User: The target is a putative transcriptional regulator from Bifidobacterium coryneforme.

Target sequence: MKPELSEHRPEGLVKIANTLLEKQMNESVRGIFPELTGPQFVIVYYLYEHDGLEVTQKAVSDRFRLSHPTVRGIVKRLVKAGWLTAEPQVDDRRQMVLILTDRARADLTSHRTEVRHALQATGELALKGFSDQESRQLINYLERIIGNMES

Starting minibinder: MSAAELRLAYRAAYGRWRRETRRAGDDSPEERARRDRIVDFAYDLIQLLIEGNLEGAREIYREFVRSE

Folding the sequences together gives this model.
């Protein structure tokens, strides 16, 4: 019998949870869009949900806390694959505006119900057995950790 | 080259890539590689300009022109 040495540190548990959530998301997305990686899908879907708004490469970096080189690499691959275009912003040439192609928008729209189901199923699985209060408190704790790491 | 001239080079390369990508049924390995070099150049160029790295932008411009 092992004593209480099996305790996990919060930062280690967050890493494991993220790894498992990413695996679930990637598996779900691969069934719908086999040509996209998980990170690519996240960015593409963010643009889809914000269609009609001007979304910059910087806004994506800020929203997902990804480094500029990481976002640059993902965007470049998405441009080459025909999912989006990247153009300097007309009023501020130091910003890149990211725009879904018409084909990408059509593909996402035609699979919208499947995507919504997959995203809901992942979240419901992750929080199975949580009360509404527990879910809200978990969000609060995670936001506090994020805030501490960004100060 | 000035940042303005390099931005024009970006526009020309990106426009060229878009036009060539729209061609139907013309997807040999050699043509795909050429299109990849064009879009790689264009995207890398504009990113260096946005980051304020003018000398890096000049360097990849010279390398791209030499390879063409």
């Amino acid at each position: 019998m092992k004593p209480e040495l099996s305790e996990h540190r919060p930062e280690g548990l967050v890493k494991i949870a993220n790894t498992l959530l990413e695996k679930q998301m990637n598996e779900s997305v691969r069934g719908i869009f086999p040509e996209l990686t998980g990170p690519q899908f996240v960015i593409v879907y963010y643009l889809y949900e914000h269609d009609g708004l001007e979304v910059t490469q910087k806004a994506v970096s800020d929203r997902f806390r990804l480094s500029h080189p990481t976002v640059r690499g993902i965007v470049k691959r998405l441009v080459k694959a025909g999912w989006l275009t990247a153009e300097p912003q007309v009023d501020d040439r130091r910003q890149m505006v990211l725009i879904l192609t018409d084909r990408a928008r059509a593909d996402l729209t035609s699979h919208r119900t499947e995507v919504r189901h997959a995203l809901q199923a992942t979240g419901e699985l992750a929080l199975k057995g949580f009360s509404d209060q527990e879910s809200r408190q978990l969000i609060n704790y995670l936001e506090r950790i994020i805030g501490n790491m960004e100060s | 080259m000035s940042a303005a001239e390099l931005r024009l080079a970006y526009r020309a390369a990106y426009g060229r890539w878009r036009r060539e990508t729209r061609r139907a049924g013309d997807d040999s390995p050699e043509e795909r590689a050429r299109r990849d070099r064009i879009v790689d150049f264009a995207y890398d160029l504009i990113q260096l300009l946005i980051e304020g790295n003018l000398e890096g932008a000049r360097e990849i411009y010279r390398e791209f022109v030499r390879s063409e």

Reply: All structures and binding effects discussed here are computed predictions, not laboratory measurements.

User: Should I prioritize Y10→F when choosing which binders to make?

Reply: There is no particular reason to; predicted binding is about unchanged. Y10, in the binder's first helix, rests against the target's P88 and hydrogen-bonds to the backbone of A86. Phenylalanine loses that bond but keeps the packing, and binder Y43 gains contact with A86. The hydroxyl seems dispensable. The starting design remains the incumbent, the best so far and the basis for the next swap.

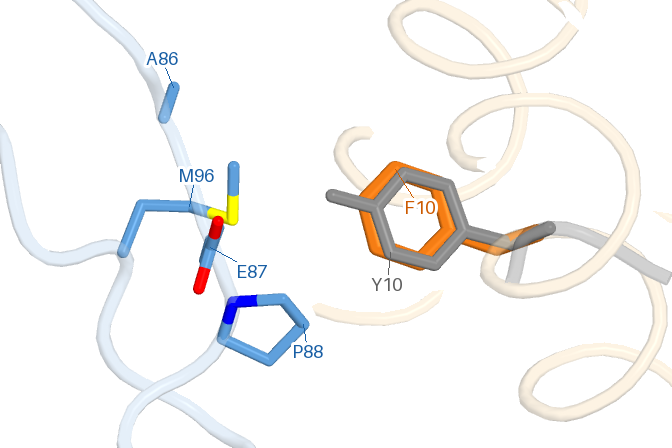
Y10→F is shown with the old side chain gray, the new one orange, and target residues A86, E87, P88 and M96 blue. Throughout, dashed lines are the polar contacts of just the one model drawn; the text counts only contacts that most of the models share.

User: After Y43→R, how well does this binder bind?

Reply: Less well than before, the predictions say. Y43, in the second helix, lies against the target's R72, V75 and K76 and hydrogen-bonds to Q57. The variant has no reliable docked position, but a positive charge would plausibly be unwelcome between two basic residues.

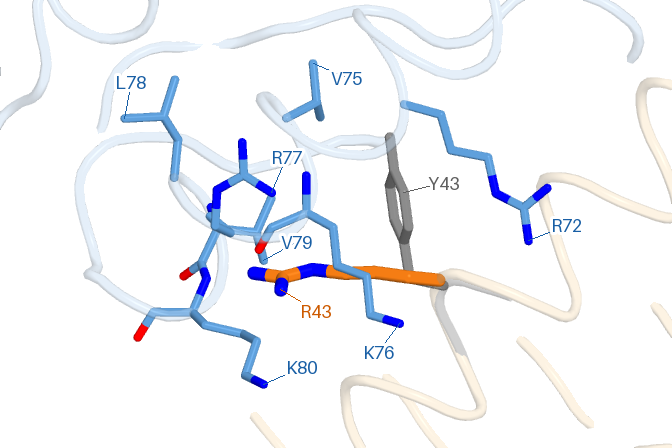
Y43→R is overlaid on the earlier design's pose, near target residues R72, V75, K76 and V79.

User: If D44→F were made, would binding to the target suffer?

Reply: Yes, it is expected to suffer. D44, in the second helix, forms a salt bridge with the target's K76. Phenylalanine cannot pair with that charge, which may explain the loss, though how the variant sits is uncertain.

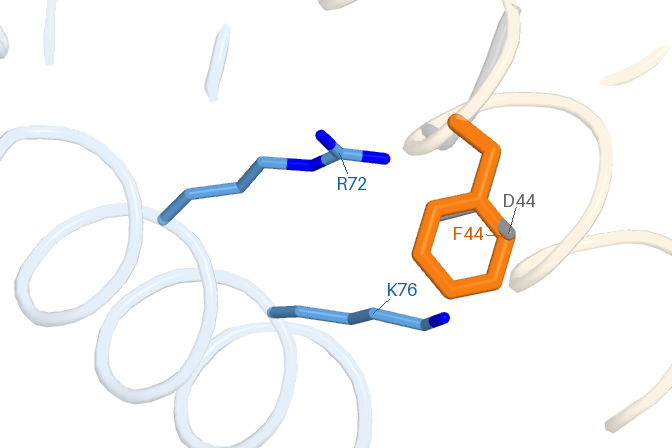
D44→F is superimposed on the earlier design's pose, beside target residues R72 and K76.

User: Is the Y43→P variant a gain or a loss for binding, in your view?

Reply: A predicted loss. Proline removes the ring that covers the target's R72, V75 and K76, and it lacks the backbone hydrogen that a helix needs for its regular bonding. Either could matter, and no dependable complex emerges to separate them.

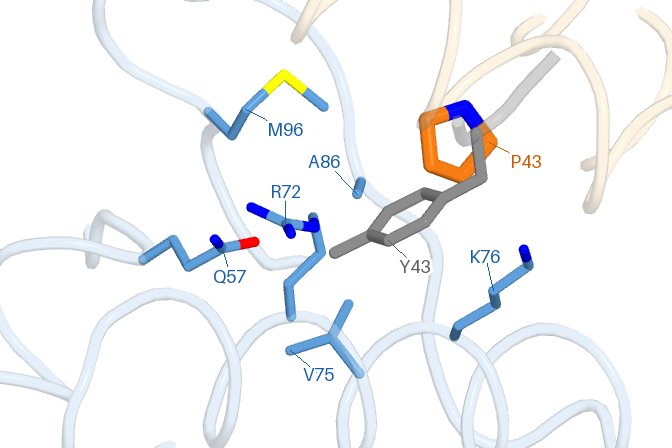
Y43→P appears with target residues Q57, R72, V75 and K76.

User: Can you tell me whether Y10→D damages the interface?

Reply: Yes, modelled binding suffers. Aspartate replaces the ring against the target's P88 with a short, charged group near the acidic E87. The variant's placement is unresolved, but since phenylalanine is tolerated, losing the ring is a reasonable explanation.

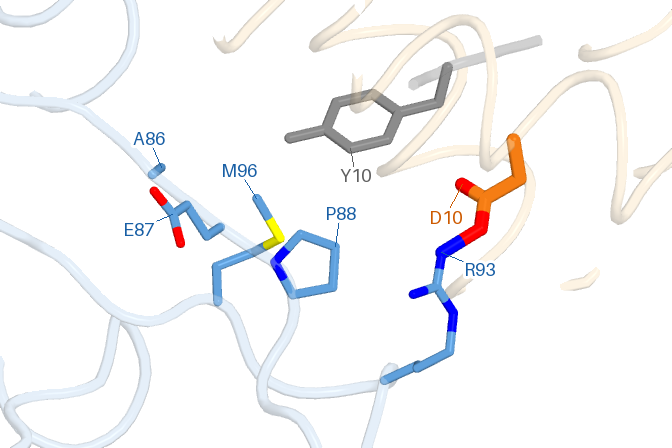
Y10→D is drawn with target residues A86, E87 and P88.

User: Does R7→G deserve priority?

Reply: No, deprioritize it; predicted binding falls. R7, in the first helix, leans on the target's R93 and hydrogen-bonds to its backbone. Glycine has no side chain for either job and may also loosen the helix. This is inference, as the variant cannot be placed with confidence.

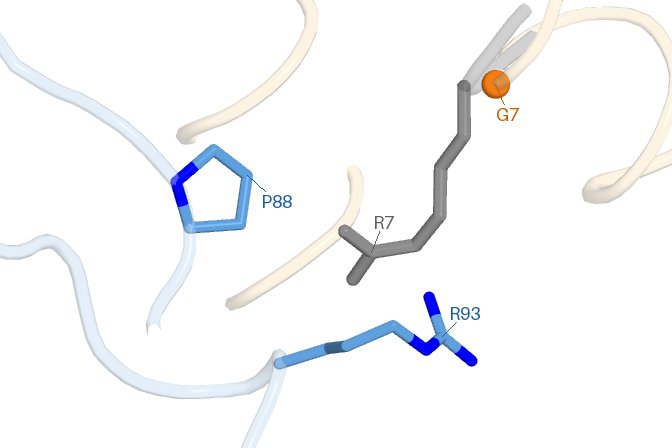
R7→G is shown beside target residues P88 and R93.

User: How well does the binder do after Q47→A?

Reply: It is expected to bind less well. Q47, in the second helix, hydrogen-bonds to the target's Q57 and touches R72. Alanine cannot make that bond and probably lacks the reach for the packing, although its binding geometry is unclear. The starting design is still the incumbent.

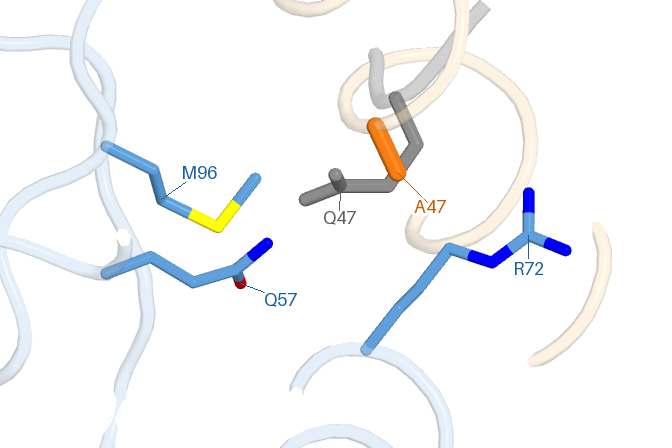
Q47→A appears with target residues Q57, R72 and M96.

User: Would binding suffer with V39→F?

Reply: No, predicted binding would improve greatly. V39, in the second helix, reaches only the target's K80, whereas phenylalanine spans K76, V79 and K80. Lysines have long hydrocarbon stems, so together with the valine they plausibly offer a nonpolar bed for the ring.

Elsewhere, binder Y14 gains a hydrogen bond and R18 a salt bridge, both with the target's E87. Binder Y43 adds a bond to the target backbone at R72, while Y10 loses its bond at A86. This variant becomes the incumbent.

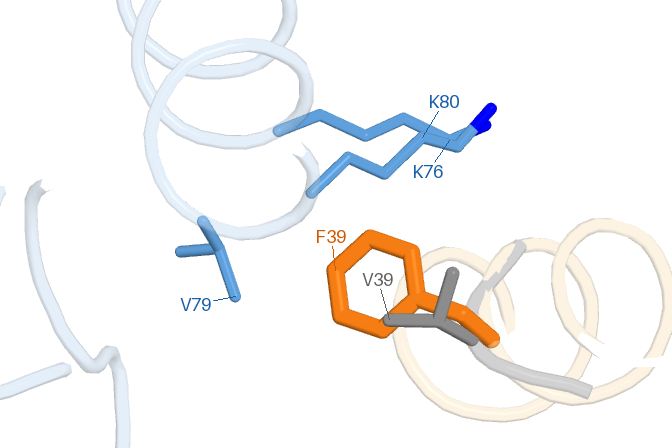
V39→F is drawn with target residues K76, V79 and K80.

User: Is adding E51→Y a gain or a loss?

Reply: A loss, as modelled. E51, in the second helix, forms a salt bridge with the target's R72. Tyrosine rests against R72 and hydrogen-bonds to the target's H68, but these contacts apparently do not repay the lost charge pairing.

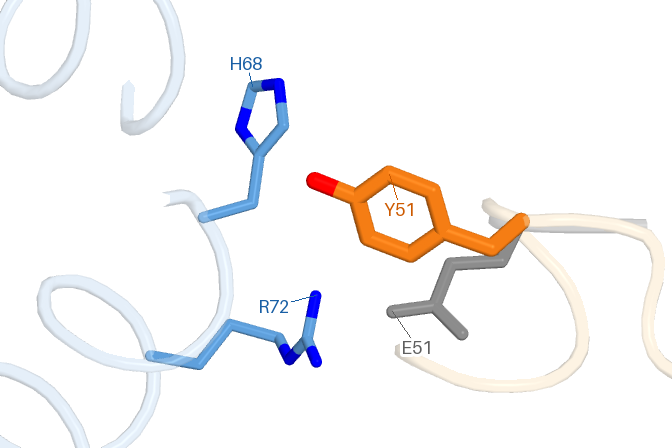
E51→Y is shown with target residues H68 and R72.

User: Does Y10→N damage the interface?

Reply: Yes, predicted binding suffers badly. In the incumbent, Y10 still lies against the target's P88, even without its hydrogen bond. Small, polar asparagine is probably a poor substitute for that broad surface, though the variant yields no trustworthy arrangement to inspect.

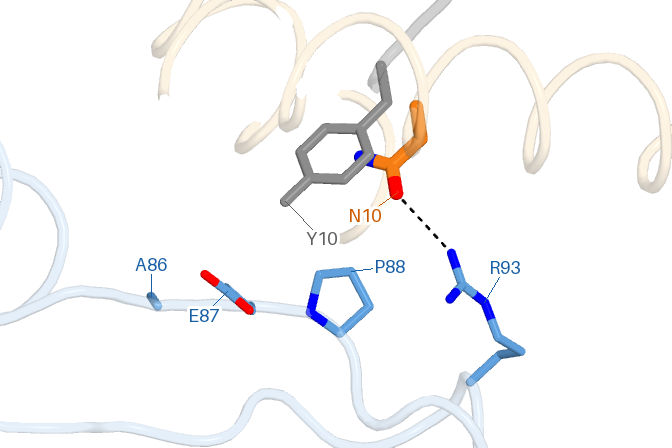
Y10→N appears with target residues A86, E87, P88 and R93.

User: Should I prioritize D36→V?

Reply: No; computed binding falls sharply. D36, in the second helix, only grazes the target's K80, and valine makes fuller contact. Binder Y14 gains a hydrogen bond to the target backbone at A86, but R7 and Y43 lose theirs at R93 and R72. Removing a negative charge beside a basic patch may hurt, though the local contacts do not explain so large a drop.

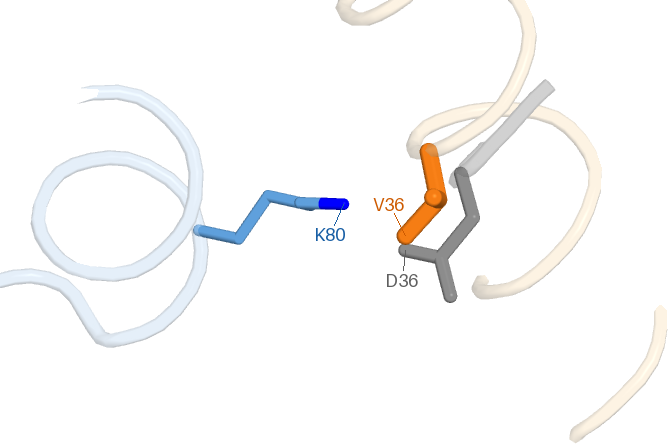
D36→V is drawn beside target residue K80.

User: After Y43→I, how well does it bind?

Reply: Probably less well, going by the prediction. Isoleucine keeps contact with the target's K76 but gives up the packing with R72 and V75 and both of tyrosine's hydrogen bonds. Other contacts shuffle, with binder D36 replacing D40 in a salt bridge to the target's K80. A short, branched side chain seems unable to cover what the ring covers.

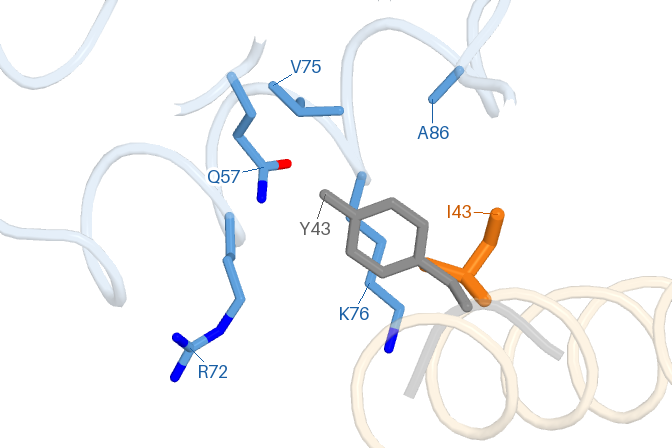
Y43→I is shown among target residues Q57, R72, V75 and K76.

User: If Y43→D were made, would binding suffer?

Reply: Yes, and the predicted loss is large. An acid might look suited to the target's R72 and K76, but no convincing complex results. Position 43 appears to need packing against those residues and V75 more than it needs an opposite charge.

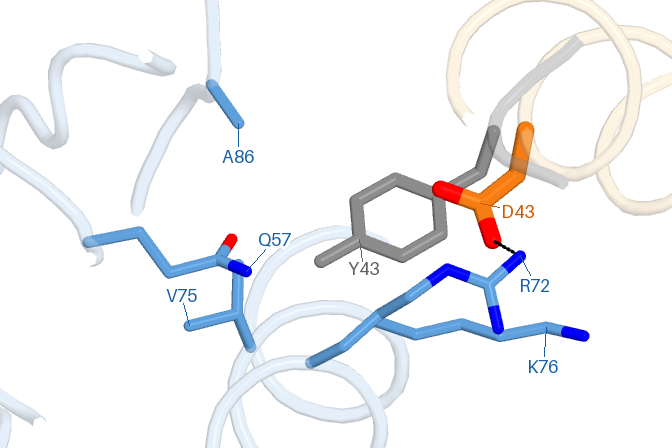
Y43→D appears with target residues Q57, R72, V75 and K76.

User: Would you call Y43→Q a gain or a loss?

Reply: A heavy loss in predicted binding. Glutamine can form hydrogen bonds, yet it reproduces neither of tyrosine's and touches only the target's K76. Binder W17 gains contact with the target's K80, which apparently cannot make up for the missing ring.

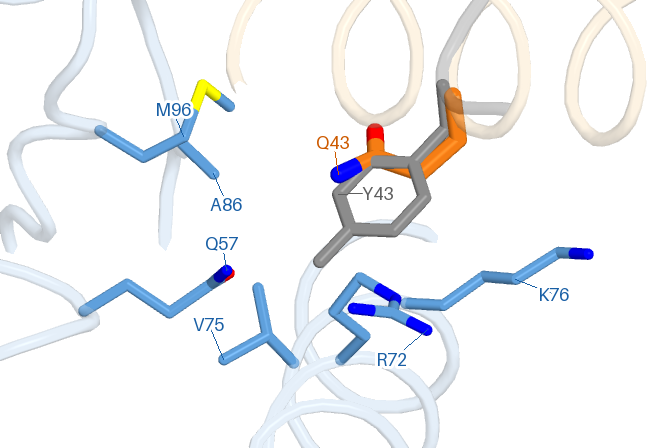
Y43→Q is drawn with target residues Q57, R72, V75 and K76.

User: Can you say whether F39→Q harms the interface?

Reply: Yes, binding is expected to weaken greatly. Glutamine puts a flexible, polar side chain where the ring spreads over the target's K76, V79 and K80. Its own contacts are uncertain, but the result fits a need for broad nonpolar coverage. The incumbent still carries only V39→F.

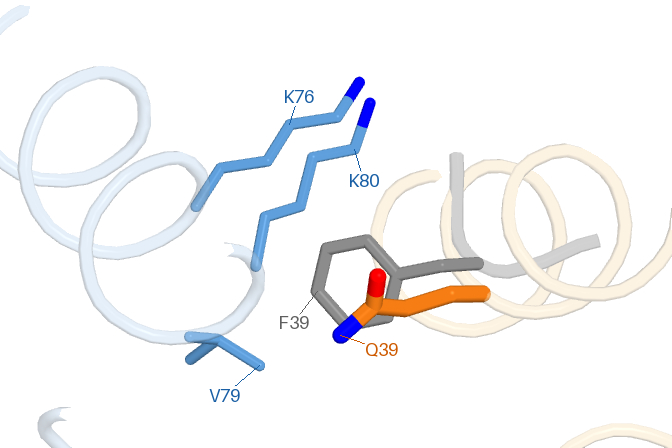
F39→Q is shown with target residues K76, V79 and K80.

User: Should Y43→F be a priority?

Reply: Yes, prioritize it; predicted binding rises. Phenylalanine keeps the packing against the target's R72, V75 and K76 while giving up the hydrogen bonds to Q57 and the R72 backbone. Binder W17 gains contact with the target's K80, and binder Y14 loses its bond to E87.

The ring thus seems to be the useful part of tyrosine. Its hydroxyl may cost more to remove from water than it earns in bonding, though the contacts alone do not establish that. The incumbent is now V39→F/Y43→F.

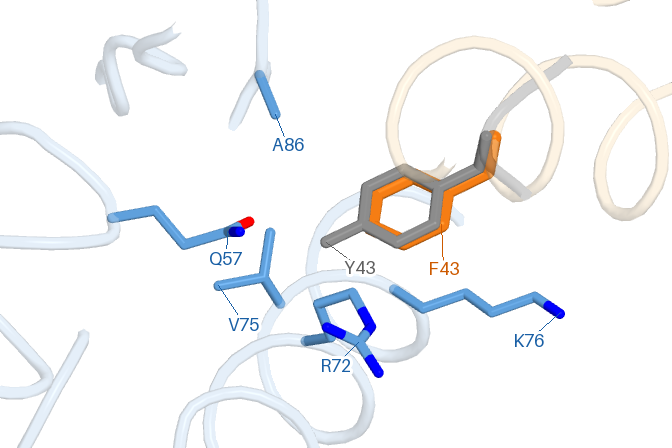
Y43→F appears among target residues Q57, R72, V75 and K76.

User: After F39→I, how well does this binder bind?

Reply: Far less well, as modelled. Isoleucine retains the target's V79 and K80 but misses K76, while binder Y10 regains its bond to the target backbone at A86. As with the original valine, being hydrophobic seems insufficient without the ring's reach.

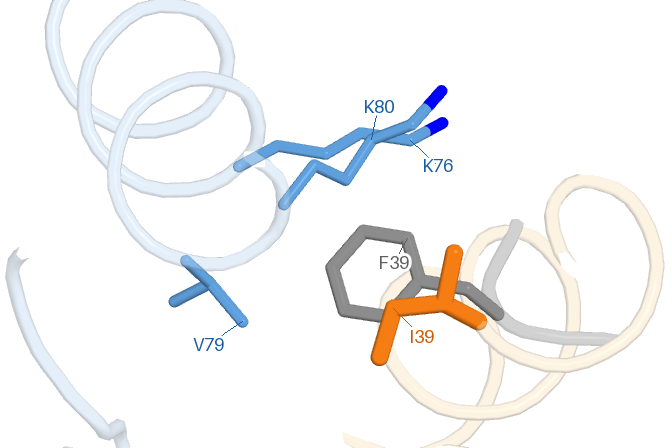
F39→I is drawn with target residues K76, V79 and K80.

User: If I50→A were made, would binding suffer?

Reply: No, it is predicted to improve. I50, in the second helix, touches the target's R94 and M96, and the smaller alanine still meets both. Binder Y10 trades packing with the target's P88 for a hydrogen bond to E87, and binder D36 gains a salt bridge with K80. Binder R7 loses its bond to the target's R93 backbone, and W17 its contact with V79.

Less bulk may let the helices settle differently, but no single contact explains the gain. The incumbent becomes V39→F/Y43→F/I50→A.

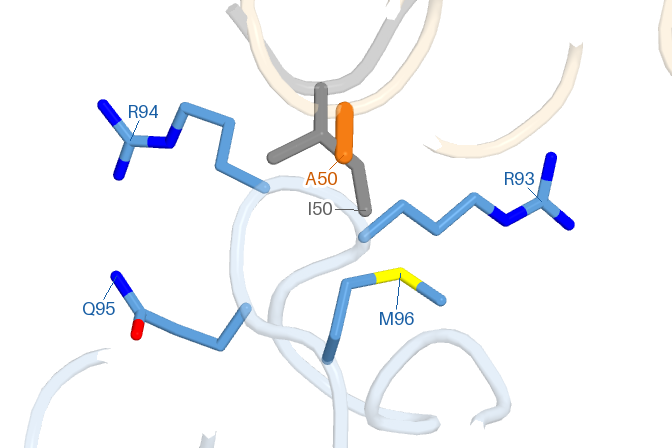
I50→A is shown with target residues R93, R94, Q95 and M96.

User: Is the F43→M variant a gain or a loss?

Reply: A large predicted loss. Methionine touches the target's K76 and V79 but leaves R72 and V75. Binder Y14 picks up contact with V79, while Y10 loses its bond to the target's E87. A flexible nonpolar chain apparently cannot stand in for the flat ring, so the incumbent stays.

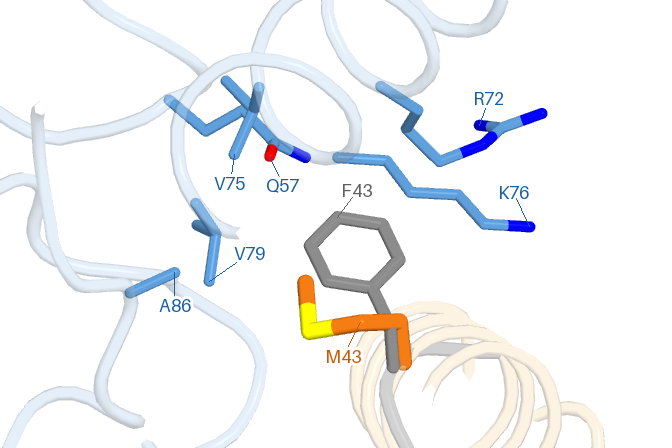
F43→M appears with target residues R72, V75, K76 and V79.

User: Which design comes out best overall?

Reply: The one carrying V39→F/Y43→F/I50→A. It is predicted to bind far better than the start, and its interface is modelled with confidence.

Final sequence: MSAAELRLAYRAAYGRWRRETRRAGDDSPEERARRDRIFDFAFDLIQLLAEGNLEGAREIYREFVRSE

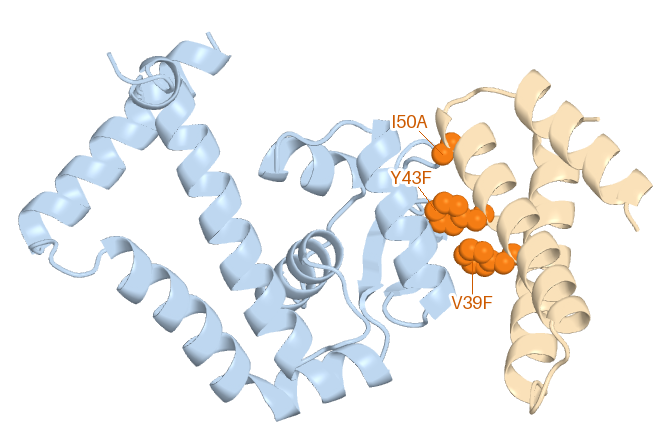
The whole final complex shows the target in pale blue and the binder in pale orange, with side chains that differ from the start as orange spheres.

User: What does this target want from a binder?

Reply: The predictions favor phenylalanines at binder positions 39 and 43, covering the target helix across R72, V75, K76, V79 and K80. Around them they favor acids, with D36 paired to the target's K80, D44 to K76 and E51 to R72. Binder D40 also pairs with K76, though no swap tests it. Glutamine at 47 supplies a hydrogen bond to the target's Q57.

Toward the target's strands and loop, the predictions favor alanine over isoleucine at 50, an aromatic residue at 10, and arginine over glycine at 7, although R7 ends up close to the like charge of the target's R93. Binder I46 lies against the target's P88 and M96, but its importance is untested.

They argue against replacing either central ring with an aliphatic, polar or charged side chain, putting proline at 43 or a small polar residue at 10, and trading the surrounding acids for nonpolar or aromatic groups, even when those make new contacts.